# Nanobody variants against a bacterial DUF2442 protein

The target is a bacterial DUF2442 domain-containing protein, possibly a single domain of it.

Target sequence: MNSMPRVTHVEAKADYVLAVTFDDGTHGEISLADRLFGPMFEPLKDPAFFAQAKVDQFGAICWPNEADIAPDALYRKIKSEQTGTVCR

Starting nanobody binder, numbered sequentially along the chain: QVQLQESGGGLVQPGGSLRLSCAASGFTVSNYIMLWVRQAPGEGREWVSVIFRPGDYTYYADSVKGRFTIARDNVKNTLYLLMDSLKSDDTAVYYCAAESRGRLEDEEPDHWGQGTQVTVSS

Backbone model:
Amino acid sequence: MNSMPRVTHVEAKADYVLAVTFDDGTHGEISLADRLFGPMFEPLKDPAFFAQAKVDQFGAICWPNEADIAPDALYRKIKSEQTGTVCR
Amino acid sequence: QVQLQESGGGLVQPGGSLRLSCAASGFTVSNYIMLWVRQAPGEGREWVSVIFRPGDYTYYADSVKGRFTIARDNVKNTLYLLMDSLKSDDTAVYYCAAESRGRLEDEEPDHWGQGTQVTVSS
Repeated sequence: MNSMPRVTHVEAKADYVLAVTFDDGTHGEISLADRLFGPMFEPLKDPAFFAQAKVDQFGAICWPNEADIAPDALYRKIKSEQTGTVCR
Repeated sequence: QVQLQESGGGLVQPGGSLRLSCAASGFTVSNYIMLWVRQAPGEGREWVSVIFRPGDYTYYADSVKGRFTIARDNVKNTLYLLMDSLKSDDTAVYYCAAESRGRLEDEEPDHWGQGTQVTVSS
């Protein structure tokens, strides 16, 4: 593919799950529960802070402290789960 | 070029206080995520505190919460760590660090200082 996927919608759900939709209509969920460590991501353990996830102008997911998730890595993870694995 | 220089370390008794300073040159501290990281002899690095760019969000490791305060002085281009109620477990070299991006799985700060020794001894 010659274009980078872009997130168009994100919803923070319980248990550190993000529901994500991309510009090609792909959608899915990903858990961050095992990624919330270190100075940038440990603050996301507060559910009220986690809930502030949003899409930035580049189609990445970000938080108010400017922690972010690259959209291409996220896209590949979600596609992998849709084609090979029926678990979360 | 970018440089970070820590100062203010020293020997202090338990229960004492210190203020660490980190003077920055070659960049503006308000444009970076700024951190304090410490390393005790023979141990790995342990992050201590972070101050983010937007809204002066601050965050502390549980081991120092309530005792340490991170602050930024944009006029002096300097980062501070106010350390109160010091314990022997706080003995370490303290490093100032700067990070330009908080991306998931990007784990190393862009710039590091030389470190300043803090020793808490009875």

All structures and binding changes described here are computed predictions, not laboratory measurements.

## Across the binder's CDR loops

Binder Leu35, in CDR1, rests against target Pro39. What happens with the mutation p.Leu35Ile?

Result: Predicted binding is about the same as for the starting design, so Leu35 stays. Isoleucine still meets Pro39, suggesting that either branching pattern fits.

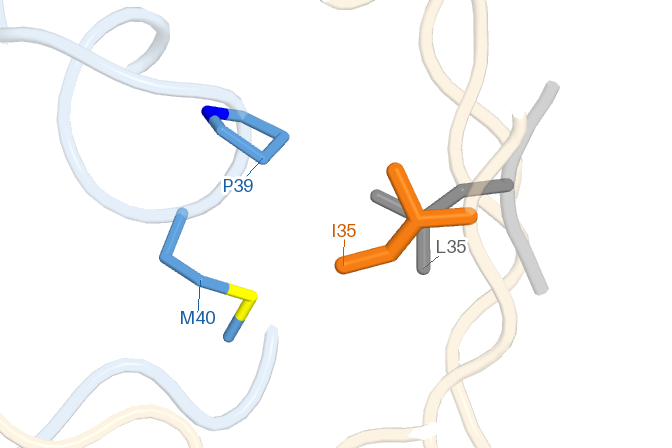
The p.Leu35Ile site, with the old side chain gray, the new one orange, and target Pro39 and Met40 blue. Dashes in these pictures mark polar contacts in a single prediction; the discussion ignores those that don't recur across predictions.

Binder Asp56, in CDR2, has no consistent contact with the target. How does p.Asp56Gly fare?

Result: The calculation disfavors it, and Asp56 is kept. The variant cannot be placed reliably on the target, and the contacts do not explain why.

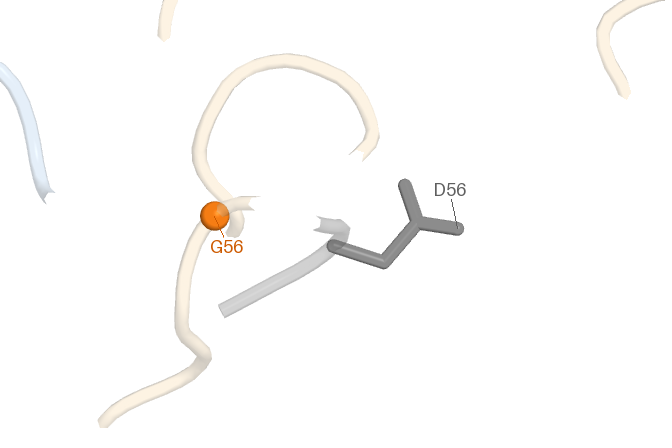
The p.Asp56Gly variant laid onto the earlier design's pose, with no target residue close enough to draw.

In CDR3, binder Arg103 lies against target Asp68 and Ala70, forming a salt bridge with the aspartate. What does p.Arg103Thr do?

Result: It is predicted to be tolerated, with no clear gain, so Arg103 remains. Threonine touches Asp68 and hydrogen-bonds to it, which may compensate for the lost salt bridge.

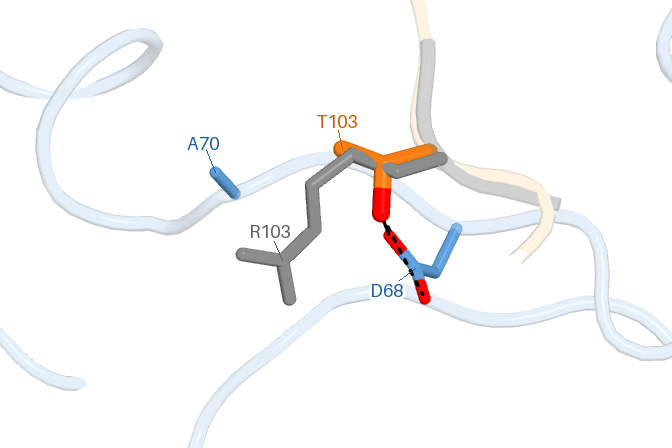
The p.Arg103Thr site beside target Asp68 and Ala70.

## CDR2 beside target Pro39 and Met40

The ring of binder Phe52 sits against target Met40 and Asn65. What follows from p.Phe52Gln?

Result: Predicted binding is weaker, and the mutation is dropped. No dependable binding arrangement emerges. Flexible, polar glutamine is probably a poor substitute for a flat aromatic surface here.

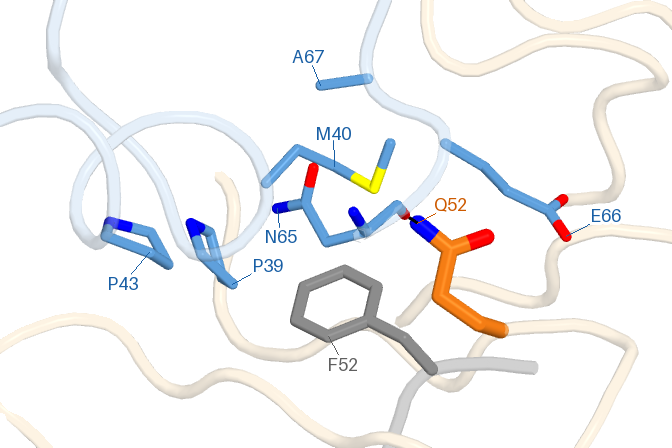
The p.Phe52Gln site among target residues including Pro39, Met40 and Asn65.

Binder Val50 makes a nonpolar contact with target Pro39. How does p.Val50Phe compare?

Result: This mutation is expected to hurt, so valine stays. The binder's placement becomes uncertain, perhaps because a phenyl ring needs more room than Pro39 leaves.

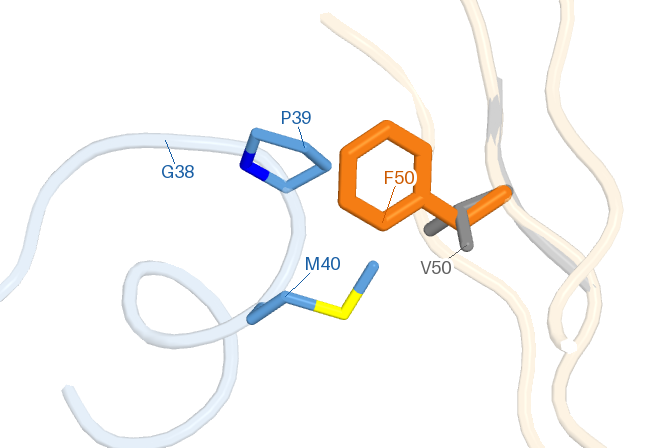
The p.Val50Phe variant laid onto the earlier design's pose, near target Gly38, Pro39 and Met40.

Back at binder Phe52, with its contacts to target Met40 and Asn65, what does p.Phe52Tyr do?

Result: Predicted binding is much stronger, making this the best design so far. Tyrosine keeps both contacts and adds a hydrogen bond to the backbone of target Pro39, although binder Glu99 loses most of its contact with Met40. The hydroxyl probably anchors a ring that already fits, a combination glutamine cannot offer.

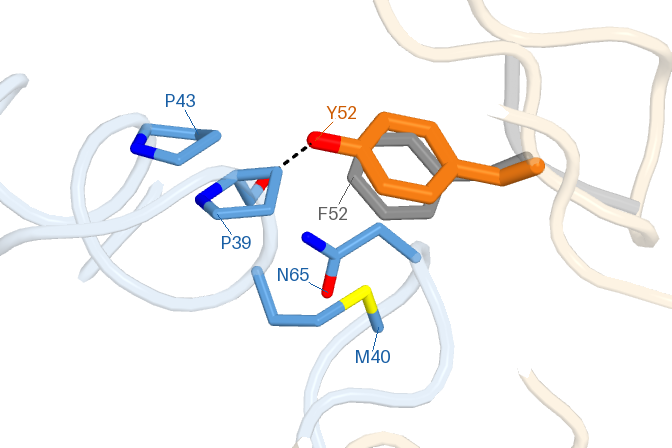
The p.Phe52Tyr site with target Pro39, Met40, Pro43 and Asn65.

## CDR3 and the target's Pro39 loop

With Tyr52 in place, binder Arg103 still pairs with target Asp68 and touches Ala70. What is the effect of p.Arg103Leu?

Result: It is predicted to be very damaging and is set aside. The complex is too uncertain to interpret, but leucine can offer Asp68 neither arginine's salt bridge nor threonine's hydrogen bond, which may explain the loss.

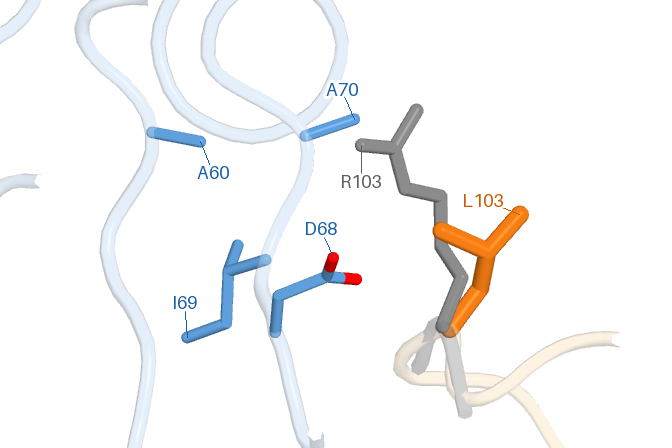
The p.Arg103Leu site near target Ala60, Asp68, Ile69 and Ala70.

Binder Glu107, in CDR3, only grazes target Phe37. What comes of p.Glu107Asp?

Result: The calculation favors it, and Asp107 joins Tyr52 in the best design so far. The shorter side chain keeps its negative charge and has no lasting target contact, so the contacts leave this gain unexplained.

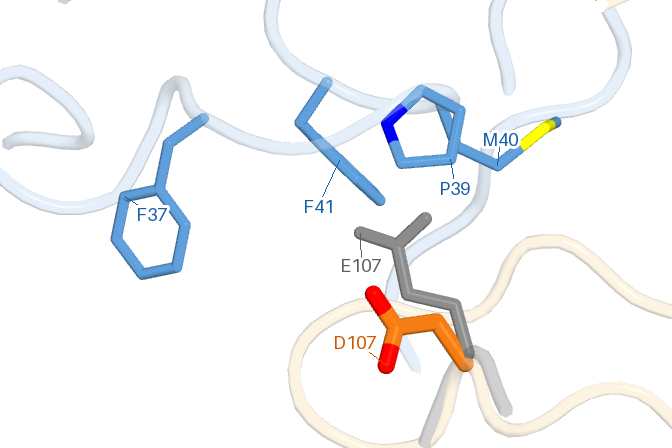
The p.Glu107Asp site with target Phe37, Pro39, Met40 and Phe41.

In CDR2, binder Val50 still rests on target Pro39. How does p.Val50Tyr fare?

Result: Predicted binding is far weaker, and Val50 is retained. As with phenylalanine, the binder finds no reliable placement. Together, the two trials suggest that this spot is too tight for an aromatic ring.

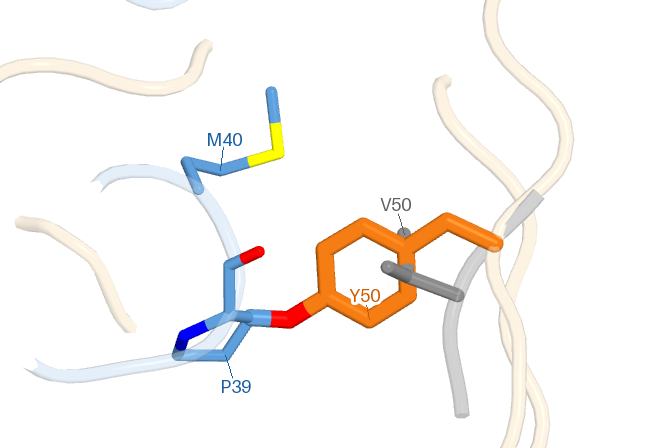
The p.Val50Tyr site beside target Pro39 and Met40.

Binder Glu99, early in CDR3, only brushes target Met40. What happens with p.Glu99Leu?

Result: The mutation is computed to be favorable, so the best design so far now carries Tyr52, Leu99 and Asp107. Leucine settles against Met40, whose greasy side chain likely suits a hydrocarbon neighbor better than a carboxylate.

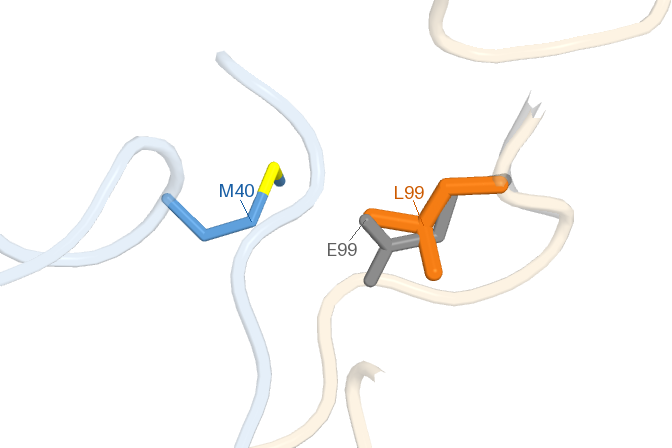
The p.Glu99Leu site next to target Met40.

## Along the target strand from Glu66 to Ile69

Binder Pro54, in CDR2, leans on target Glu66. What does p.Pro54Tyr change?

Result: It is strongly disfavored by the calculation, and proline stays. Tyrosine still meets Glu66, but binder Tyr57 gains contacts with target Phe49 and Pro64 while binder Trp47 loses target Glu42. This rearrangement suggests that proline's rigidity helps set how the binder sits.

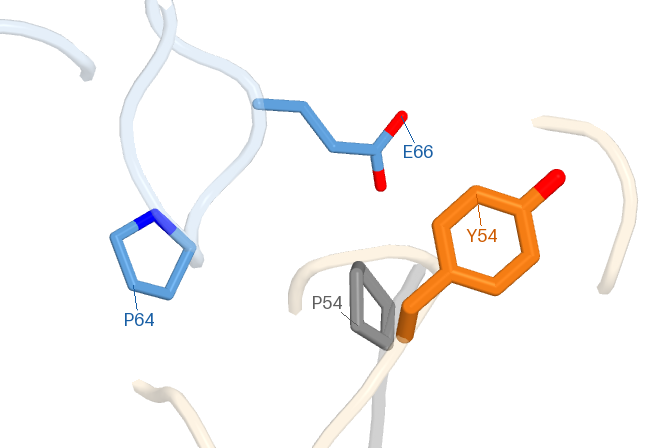
The p.Pro54Tyr site with target Pro64 and Glu66.

Binder Leu104, in CDR3, nestles among target Arg35, Phe41 and Ile69, and shares a backbone hydrogen bond with target Asp68. How does p.Leu104Trp compare?

Result: Predicted binding is weaker, so Leu104 is kept. Tryptophan preserves those contacts, reaches target Leu32 and adds a backbone hydrogen bond to Arg35. Next door, binder Glu105 picks up target Ala73 but loses its salt bridge with Arg35, a cost that may outweigh the added contacts.

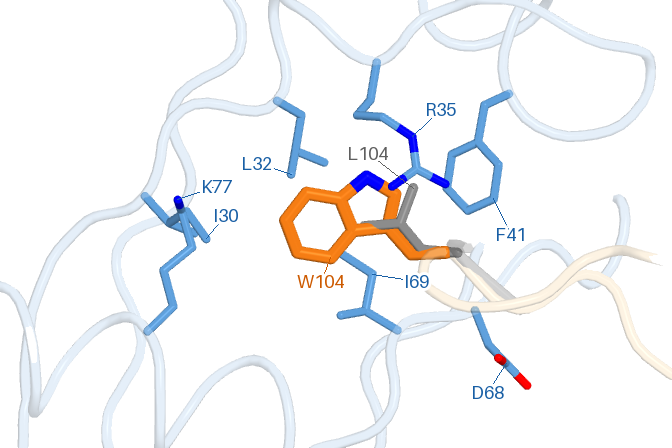
The p.Leu104Trp site among target residues including Leu32, Arg35, Phe41, Asp68 and Ile69.

In CDR2, binder Arg53 lies along target Glu66 and forms a salt bridge with it. What follows from p.Arg53Tyr?

Result: This mutation is expected to hurt badly and is not carried forward. Tyrosine makes only glancing contact with Glu66, so the missing charge pair is the likely cause.

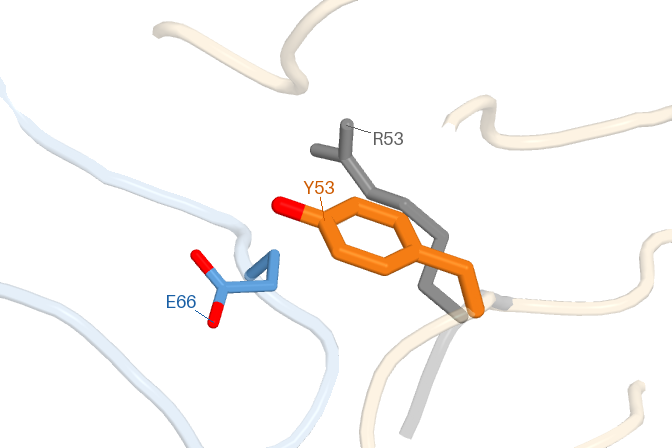
The p.Arg53Tyr site beside target Glu66.

The backbone of binder Gly102, in CDR3, hydrogen-bonds to the backbone of target Asp68. What is the effect of p.Gly102Leu?

Result: It is computed to be highly unfavorable, and glycine remains. The prediction gives no trustworthy complex. A side chain here may crowd the target strand or prevent the loop shape needed for backbone pairing.

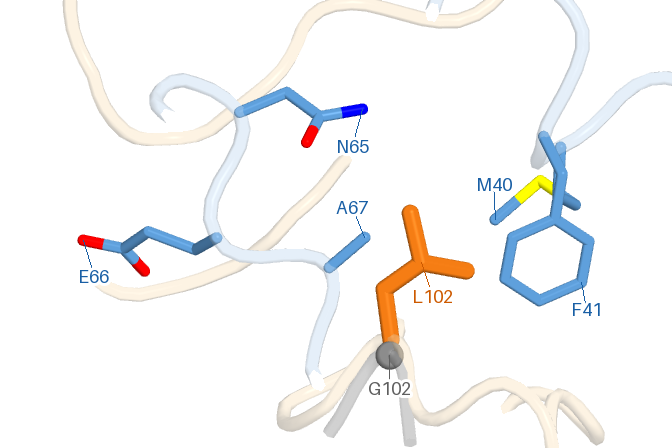
The p.Gly102Leu site near target Met40, Phe41, Asn65, Glu66 and Ala67.

## CDR3 opposite target Met40 and Asp68

Binder Leu99 sits against target Met40. What does p.Leu99Trp do?

Result: Predicted binding is much weaker, so Leu99 holds its place. Tryptophan touches both Met40 and target Pro39, while binder Leu104 loses contact with target Arg35. The bulky ring may nudge CDR3 out of position, suggesting that size matters here alongside nonpolar character.

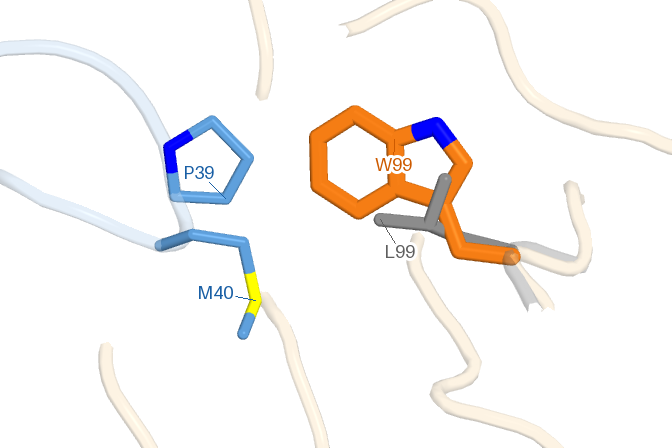
The p.Leu99Trp site with target Pro39 and Met40.

Binder Arg103 retains its salt bridge to target Asp68 and its contact with Ala70. How does p.Arg103Lys fare?

Result: The calculation disfavors it, and arginine stays. Lysine keeps the charge but forms no salt bridge, only skimming target Phe41, Asp68 and Ala70. Given the threonine and leucine trials on earlier designs, a direct polar bond to Asp68 seems to matter more than positive charge alone.

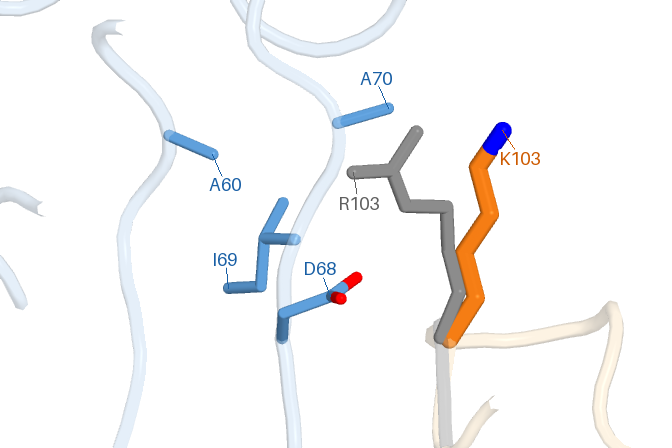
The p.Arg103Lys site near target Ala60, Asp68, Ile69 and Ala70.

## The whole interface

The best design in the series is p.Phe52Tyr/p.Glu99Leu/p.Glu107Asp, with predicted binding far stronger than that of the starting nanobody.

Its sequence: QVQLQESGGGLVQPGGSLRLSCAASGFTVSNYIMLWVRQAPGEGREWVSVIYRPGDYTYYADSVKGRFTIARDNVKNTLYLLMDSLKSDDTAVYYCAALSRGRLEDDEPDHWGQGTQVTVSS

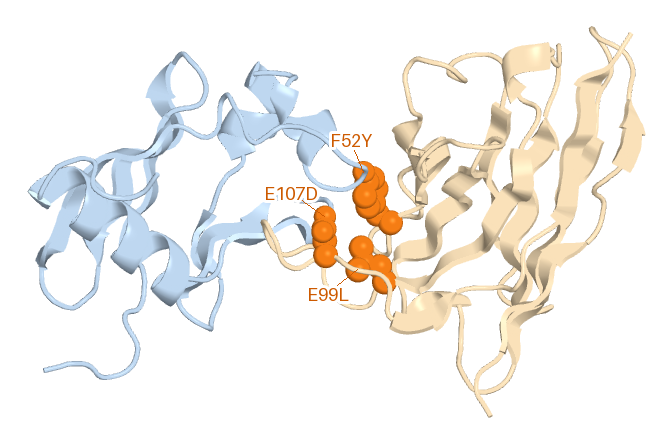
The final complex, with the target pale blue, the binder pale orange and the side chains of p.Phe52Tyr/p.Glu99Leu/p.Glu107Asp as orange spheres.

Around target Pro39 and Met40, the predictions favor a snug, mostly nonpolar surface. Binder Ile33 and Trp47 contribute to it, along with leucine or isoleucine at 35, a compact valine at 50 and leucine at 99. Tyrosine is preferred at 52, where it offers both a ring and a hydrogen bond to the target backbone.

Along the target's acidic strand, they favor direct polar partners: binder Arg53 for Glu66, and Arg103 for Asp68, with threonine tolerated at 103 in the starting design. Binder Gly102 and Leu104 pair with the strand's backbone, Pro54 probably steadies CDR2, and Glu105 forms a salt bridge with target Arg35 nearby. Aspartate is preferred over glutamate at binder position 107, and over glycine at 56, for reasons the contacts do not reveal.

The predictions argue against bulky aromatics at binder positions 50, 54, 99 and 104, against replacing Gly102 with a large side chain, and against giving up the ring at 52 or the polar bonds at 53 and 103.